# Designing a nanobody against a YwbE family protein

The target is a YwbE family protein: MSLEARAGTEPKRSGTEAEAIGSRRSMDGKNRKDIKPGMKVEIILKRDQKTGKLTEGVVKEILTNSSFHPHGIKVRLADGQVGRVARIVG

The starting nanobody, numbered sequentially along its chain: QVQLQESGGGLVQPGGSLRLSCAASGSISDDDEVGWYRQAPGKQREPVAISYTPDNTFYAEPVKGRFTISRDNAQNKVYLQMNSLKPEDTAVYYCWLEEEKTHYLSWGQGTQVTVSS

Modelled complex:
């Protein structure tokens, strides 16, 4: 069946590997539930999107209202700067 | 909150073109972030093209050189011109907008794009 070939191209067959990947993905700042005020993060400011320059700071406020953002959850840092989380440091 | 409505999806042959449109219920400012995401069956929603400002744009690697995002502030619309379409581009395409002033994230309902298999 041609559908089997297309359905068989689904990338995952292993729940255990997906869970390990999911743990590493929780450090990437795309899931709102993984980010809390007080966490140390690296964000990308809007003006830095072309360069990818990272700005380190402590989360004061979570701005994204959805559970997931594919380019990172938007936060406000304690110093007032706003950007999308690229990595959770601690 | 801004509401979004996509149009322009459909069935197209490989090598063909489609232009997706996204109508916003309110004004789109230059500082608002707008973009297109897609989701193929059994896969996670992935970014396709993001306009962070009119002159700062991201394209996903599989679509670079083939897809172009643009804005029309006078019409409160966002477009995705899709050229040289491939079967791998088959997906539901979602428009999204995040208002800079409020940080509210809005999604459209999606429009199906099917490239002949």
């Amino acid at each position: 069946m041609s559908l089997e070939a297309r359905a068989g191209t689904e990338p995952k067959r292993s729940g255990t590997e997906a869970e390990a990947i999911g743990s590493r993905r929780s450090m990437d700042g795309k899931n709102r539930k993984d980010i809390k005020p007080g966490m140390k993060v690296e964000i990308i400011l809007k003006r830095d999107q072309k360069t990818g320059k990272l700005t380190e700071g402590v989360v004061k406020e979570i701005l994204t209202n959805s559970s997931f953002h594919p380019h990172g959850i938007k936060v406000r840092l304690a110093d007032g700067q706003v950007g999308r989380v690229a990595r959770i440091v601690g | 909150q801004v509401q979004l409505q996509e149009s322009g999806g459909g069935l197209v042959q490989p090598g063909g073109s489609l232009r997706l449109s996204c109508a916003a219920s309110g004004s789109i400012s230059d500082d608002d972030e707008v973009g297109w995401y897609r989701q193929a069956p059994g896969k996670q929603r992935e970014p396709v093209a993001i306009s962070y400002t009119p002159d700062n744009t991201f394209y996903a690697e599989p679509v670079k050189g083939r897809f172009t995002i643009s804005r029309d502030n006078a019409q409160n619309k966002v477009y995705l011109q899709m050229n040289s379409l491939k079967p791998e581009d088959t997906a539901v395409y979602y428009c999204w907008l995040e208002e800079e002033k409020t940080h509210y994230l809005s999604w459209g309902q999606g429009t199906q794009v099917t490239v002949s298999s």

All structures and binding effects here are computed, so treat them as presumably reasonable guesses rather than measurements.

## CDR3 and the target's basic strands

Round 1 is E98D. In the starting nanobody, E98 of CDR3 forms salt bridges with K74 and R84, both on strands of the target. The E98D variant is a keeper, predicted to bind the target better, and it becomes the parent for the next round.

D98 keeps those salt bridges with a side chain one carbon shorter. Around it, the binder's E33 and I50 pick up target H69 and its P47 meets target F68, while some contacts with target P70 and H71 drop away. The shorter acid may let the two surfaces settle together more comfortably.

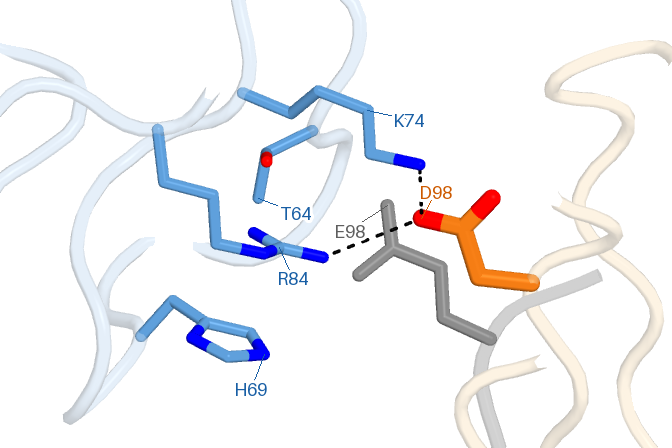
E98D beside target K74 and R84, with the old side chain in gray, the new one in orange and target residues in blue. Only one of the repeated predictions is pictured each time, with dashes for its possible hydrogen bonds; the text counts only contacts that most of the models share.

## CDR2 and the loop around target H71

Round 2 tries F58L in CDR2, where the parent's F58 rests against P70 in a target loop. The substitution reduces predicted affinity, and the parent stays. The variant has no reliable modelled pose, so its contacts can't be read. Proline often packs well against aromatic rings, and leucine may offer it too little surface.

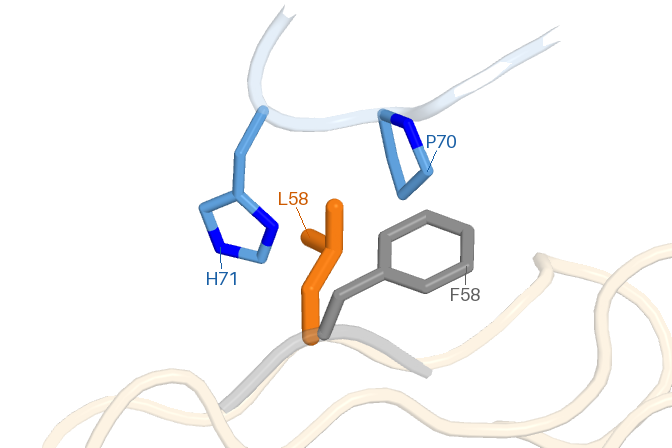
F58L near target P70 and H71, with the variant laid onto the parent's pose.

Round 3 makes Y52L, also in CDR2. The parent's Y52 lies against target Q49, H71 and R84, and its backbone hydrogen-bonds to target K46. Y52L leaves the nanobody a much stronger binder in the prediction, and this is the new parent.

L52 keeps the backbone bond and the packing on H71 but lets go of Q49 and R84, while the binder's F58 now reaches H71 too. Touching more residues is not always an advantage: tyrosine may be too bulky here, whereas leucine covers H71 without crowding its surroundings.

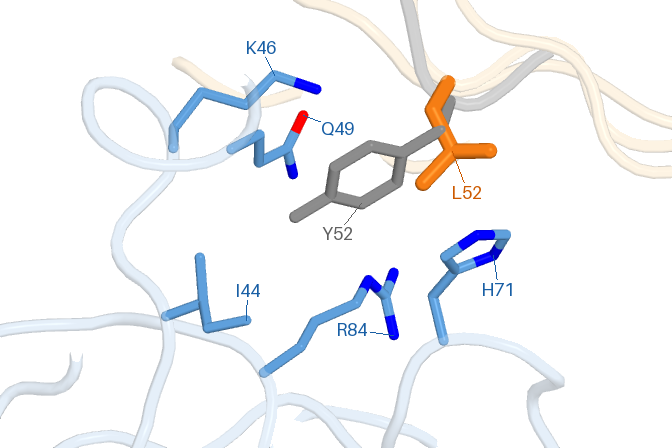
Y52L among target K46, Q49, H71 and R84.

Round 4 tests F58W, with the parent's F58 now touching both P70 and H71 of the target. Predicted binding is enhanced in this mutant, so the parent becomes E98D/Y52L/F58W.

W58 covers the same residues with a broader ring. The binder's I50 regains target H71, and its E33 trades a hydrogen bond to target H69 for one to Q49 and a salt bridge with K46. Leucine, phenylalanine and tryptophan rank in order of size, which suggests that this spot rewards a wide, flat surface.

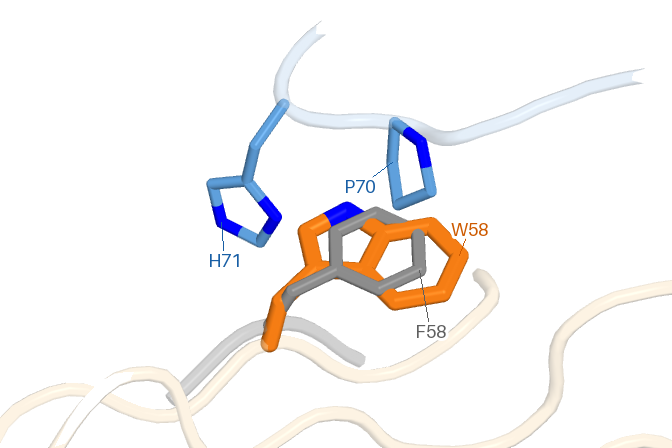
F58W against target P70 and H71.

Round 5 is I50L. The parent's I50, in CDR2, spans target H69, P70 and H71. The I50L variant is one to drop, as it is expected to bind the target worse.

L50 still touches H69 and P70 but misses H71, and the binder's framework residue Y37 loses its hydrogen bond to the backbone of target F68. The isomers are about equally greasy, so shape is the likely difference: isoleucine branches closer to the backbone and seems to fit this loop better.

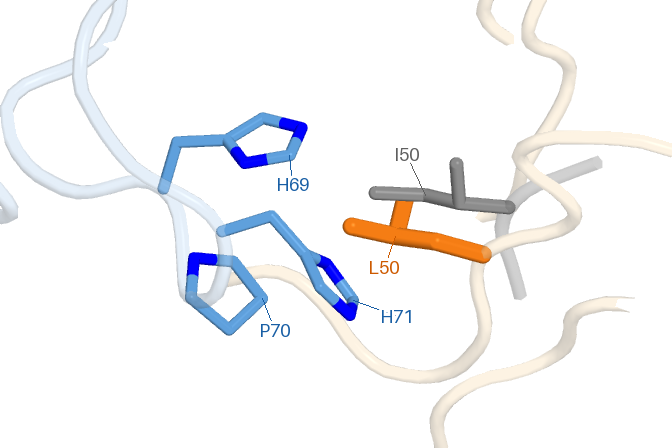
I50L next to target H69, P70 and H71.

Round 6 puts a polar amide against the same three target residues with I50N. The substitution sharply reduces predicted affinity, and I50 stays. The pose shifts, and N50 holds on to H71 alone. Asparagine probably lacks both the shape and the nonpolar surface to support the whole loop.

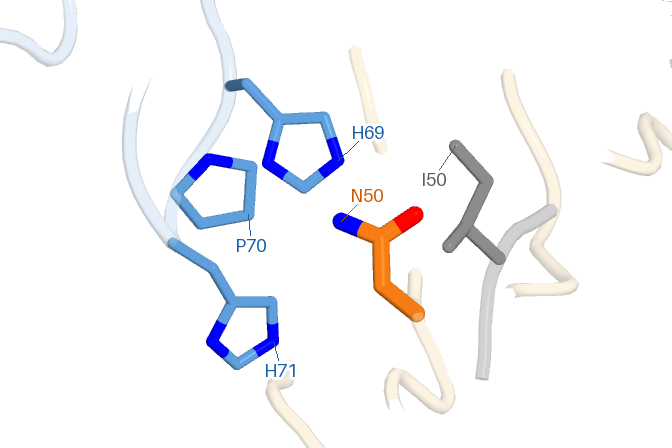
I50N alongside target H69, P70 and H71.

## CDR3 and the surface around target L63

Round 7 moves to CDR3 with H103I. The parent's H103 sits against target L63 and V82 and hydrogen-bonds to target K74. H103I leaves the nanobody a far weaker predicted binder and is set aside.

No dependable pose emerges for the variant, so any explanation is tentative. Isoleucine looks like a natural partner for leucine and valine, but it has neither histidine's flat ring nor a nitrogen to accept a hydrogen bond from lysine.

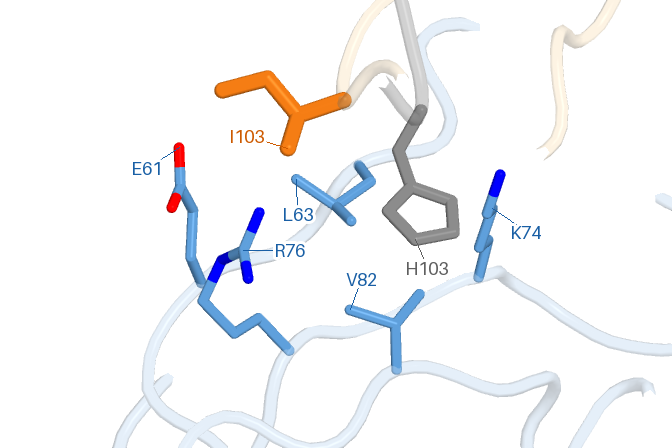
H103I in the vicinity of target L63, K74 and V82.

Round 8 tries L105H, further along CDR3, where the parent's L105 leans on T64 and N65 in a target loop. Predicted binding is diminished in the mutant, and the parent is unchanged.

H105 keeps that packing and even adds contact with target L63, including a hydrogen bond to its backbone. Elsewhere, the binder's Y37 loses its bond to target F68, and its E33 swaps target K46 and Q49 for H69. A rigid ring may fit less easily here than leucine does.

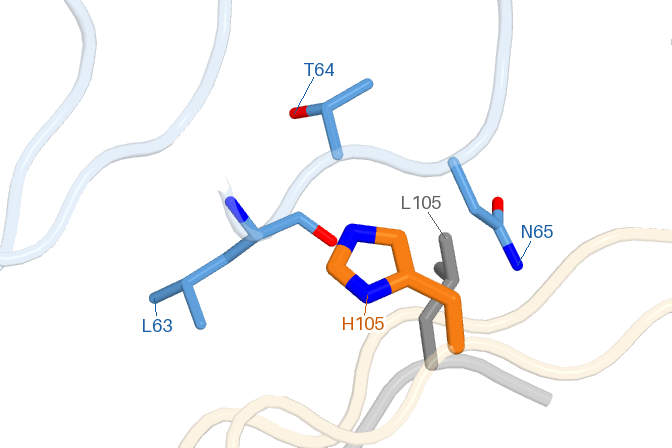
L105H beside target L63, T64 and N65.

Round 9 offers target T64 and N65 an amide in place of the same leucine, with L105N. This variant is predicted to bring no real gain or loss, so the parent keeps L105.

N105 gives up T64 but packs against N65 and hydrogen-bonds with it, and the binder's W96 also bonds to N65. Polar contacts from a similarly sized residue apparently make up for the lost packing. The binder's E33 makes the same swap as in round 8, so that swap alone need not mean weaker predicted binding.

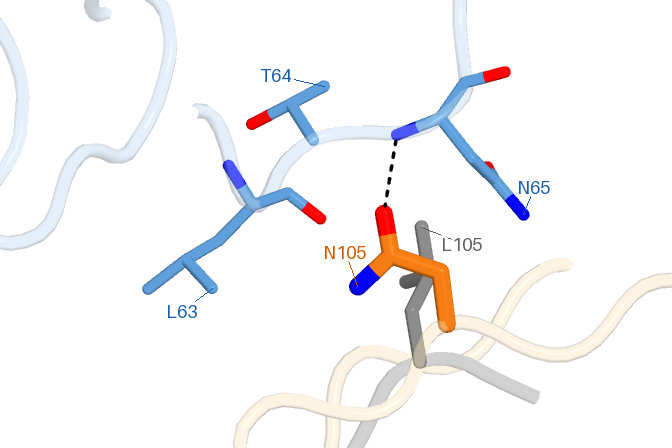
L105N next to target L63, T64 and N65.

Round 10 is L105Y, a larger replacement for the leucine on target T64 and N65. The substitution greatly reduces modelled affinity and is not kept.

Y105 touches the same residues, so its own contacts say little about why. However, the binder's W96 comes away from target H69. Together with the histidine result, this suggests that rings disturb the fit here, and the larger ring more so.

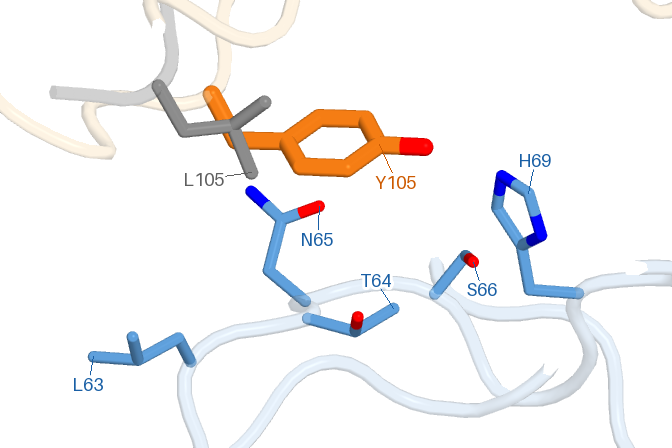
L105Y near target T64, N65 and H69.

Round 11 tests H103L, again replacing the histidine that packs between target L63 and V82 and bonds to target K74. H103L leaves the nanobody a much weaker binder by prediction, and H103 stays.

L103 retains only V82. With isoleucine and leucine both faring badly, the likely lesson is that hydrophobicity alone is not enough, and that histidine suits this spot by combining packing with a polar contact.

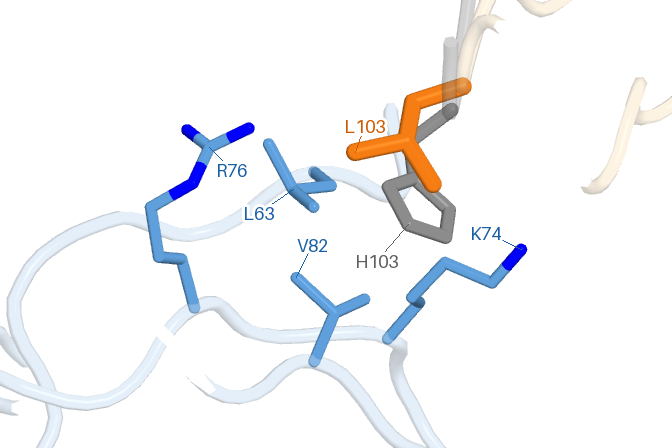
H103L among target L63, K74 and V82.

## The charged patch and its neighboring loops

Round 12 reverses an earlier mutation with D98E. The parent's D98 packs against target K74 and forms salt bridges with it and with R84. Predicted binding is strongly diminished in this mutant, so aspartate remains.

E98 makes the same contacts, though the binder's I50 slips off target H71. The contacts don't account for so large a change, but the direction agrees with round 1. Since the charge is identical, side-chain length probably matters for how the rest of the interface seats.

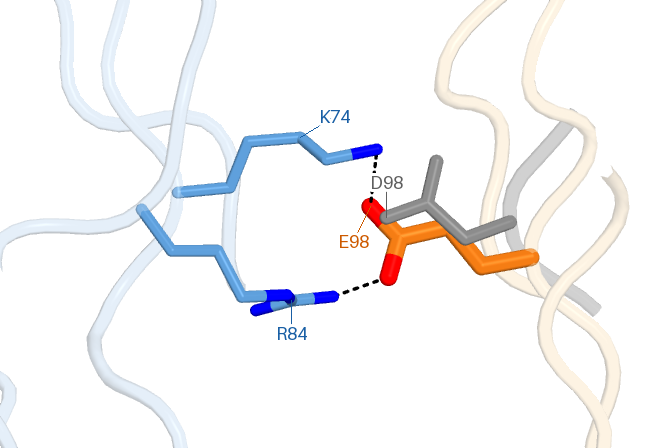
D98E facing target K74 and R84.

Round 13 makes L52G in CDR2, removing the side chain that covers target H71 from a residue whose backbone bonds to target K46. The L52G variant is expected to bind worse and is dropped.

G52 has no lasting contact with the target. Other binder residues step in, with T53 hydrogen-bonding to K46 and E33 to H71, but they apparently can't replace leucine's packing. Relieving bulk seems to help only while enough side chain remains to cover H71.

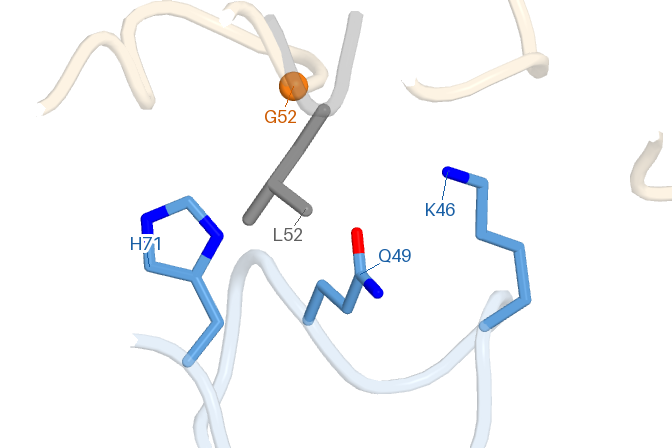
L52G near target K46, Q49 and H71.

Round 14 is L105D, placing an acid where the parent's leucine meets target T64 and N65. The substitution lowers predicted affinity, and the parent stands.

D105 hydrogen-bonds to N65 and its backbone but no longer packs against the loop. Asparagine is almost the same shape and was tolerated, so charge is the likely problem. A carboxylate is costly to pull out of water, and this one gains no salt bridge in return.

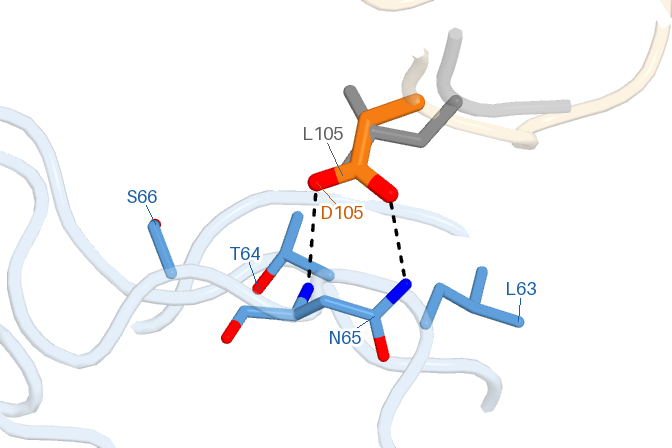
L105D alongside target T64, N65 and S66.

Round 15 tries E100K in CDR3. The parent's E100 lies against target K46 and forms a salt bridge with target K74. E100K leaves the nanobody a far weaker binder in the model and is discarded.

K100 makes no persistent contact with the target, and the binder's D31 also stops packing against K46. The mutation removes a salt bridge and brings a positive charge toward two lysines, which probably repel it.

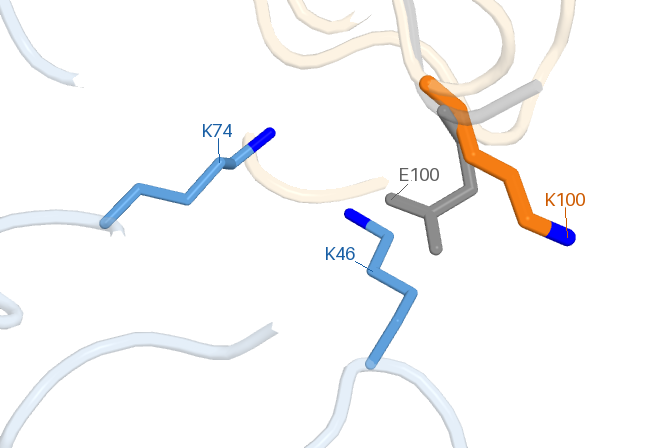
E100K near target K46 and K74.

Round 16 tests L52D, at the CDR2 leucine that packs on target H71 and bonds through its backbone to target K46. The mutant's predicted binding is greatly diminished, so L52 stays.

D52 keeps the backbone bond and replaces the packing on H71 with a hydrogen bond. It fares poorly even compared with glycine, which suggests a cost beyond lost packing. Possibly the charge is awkward to bury so close to the binder's own acidic E33.

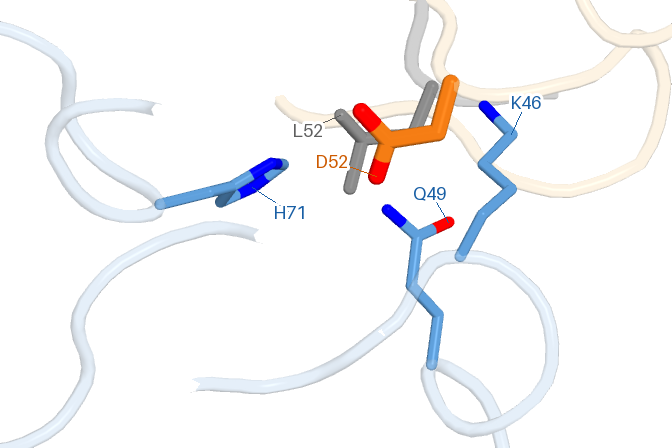
L52D among target K46, Q49 and H71.

Round 17 is E100R, another replacement for the glutamate that touches target K46 and pairs with target K74. The E100R variant is predicted to bind much worse and is dropped.

R100 still lies against K46, but the salt bridge is gone and nothing else in the contacts changes. That makes charge the most plausible explanation for the arginine and lysine results alike.

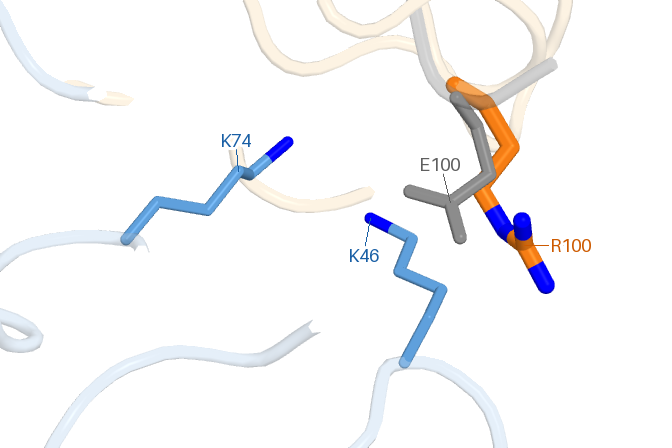
E100R beside target K46 and K74.

Round 18 makes L52Y, restoring the original tyrosine where leucine covers target H71 and makes its backbone bond to target K46. The substitution sharply reduces predicted affinity, and the parent is retained.

Y52 keeps those contacts, but the binder's D31 loses its packing on K46, and its E33 again leaves target K46 and Q49 for H69. As in round 3, the ring seems too bulky, so the preference for leucine holds with either phenylalanine or tryptophan at binder position 58.

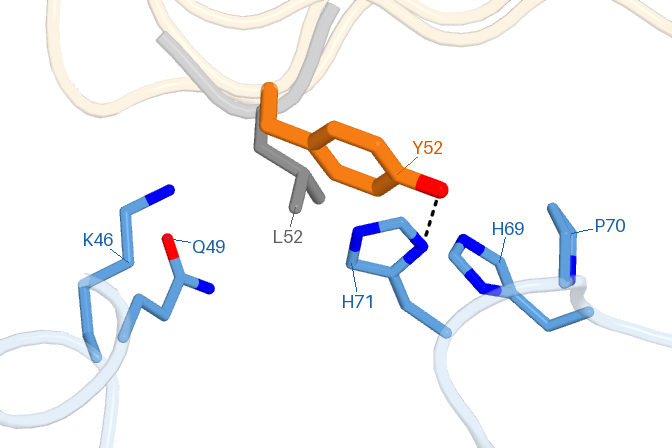
L52Y next to target K46, Q49 and H71.

## What this target wants from a binder

The best design overall is E98D/Y52L/F58W, which has a confidently modelled interface and is predicted to bind far better than the starting nanobody.

Its sequence: QVQLQESGGGLVQPGGSLRLSCAASGSISDDDEVGWYRQAPGKQREPVAISLTPDNTWYAEPVKGRFTISRDNAQNKVYLQMNSLKPEDTAVYYCWLDEEKTHYLSWGQGTQVTVSS

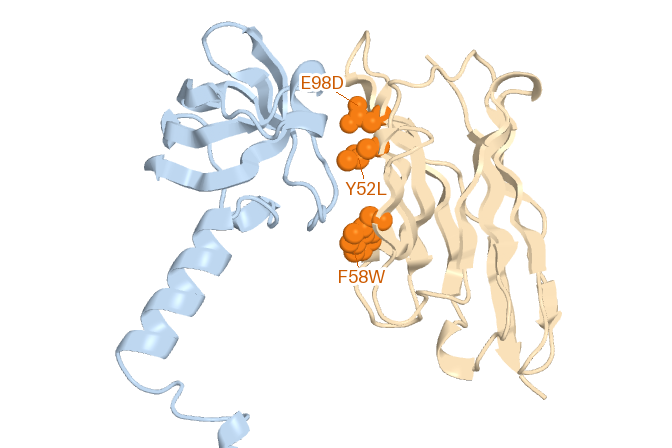
The whole final complex, with the target in pale blue, the binder in pale orange and the side chains that differ from the start as orange spheres.

The predictions favor acids facing the target's basic patch of K46, K74 and R84. That means aspartate rather than glutamate at binder position 98, and glutamate rather than a positive residue at 100. The binder's E33 also pairs with this patch, though it was never mutated.

Over the target's H69, P70 and H71, they favor closely fitted nonpolar side chains: isoleucine at binder position 50, leucine at 52 and tryptophan at 58. Avoid leucine or asparagine at 50, tyrosine, glycine or aspartate at 52, and shrinking the ring at 58.

Around the target's L63, K74 and V82, they favor histidine at binder position 103, which can both pack and hydrogen-bond, over isoleucine or leucine. Against target T64 and N65, they favor a medium-sized, uncharged residue at binder position 105, either leucine or asparagine, and disfavor a ring or an acid.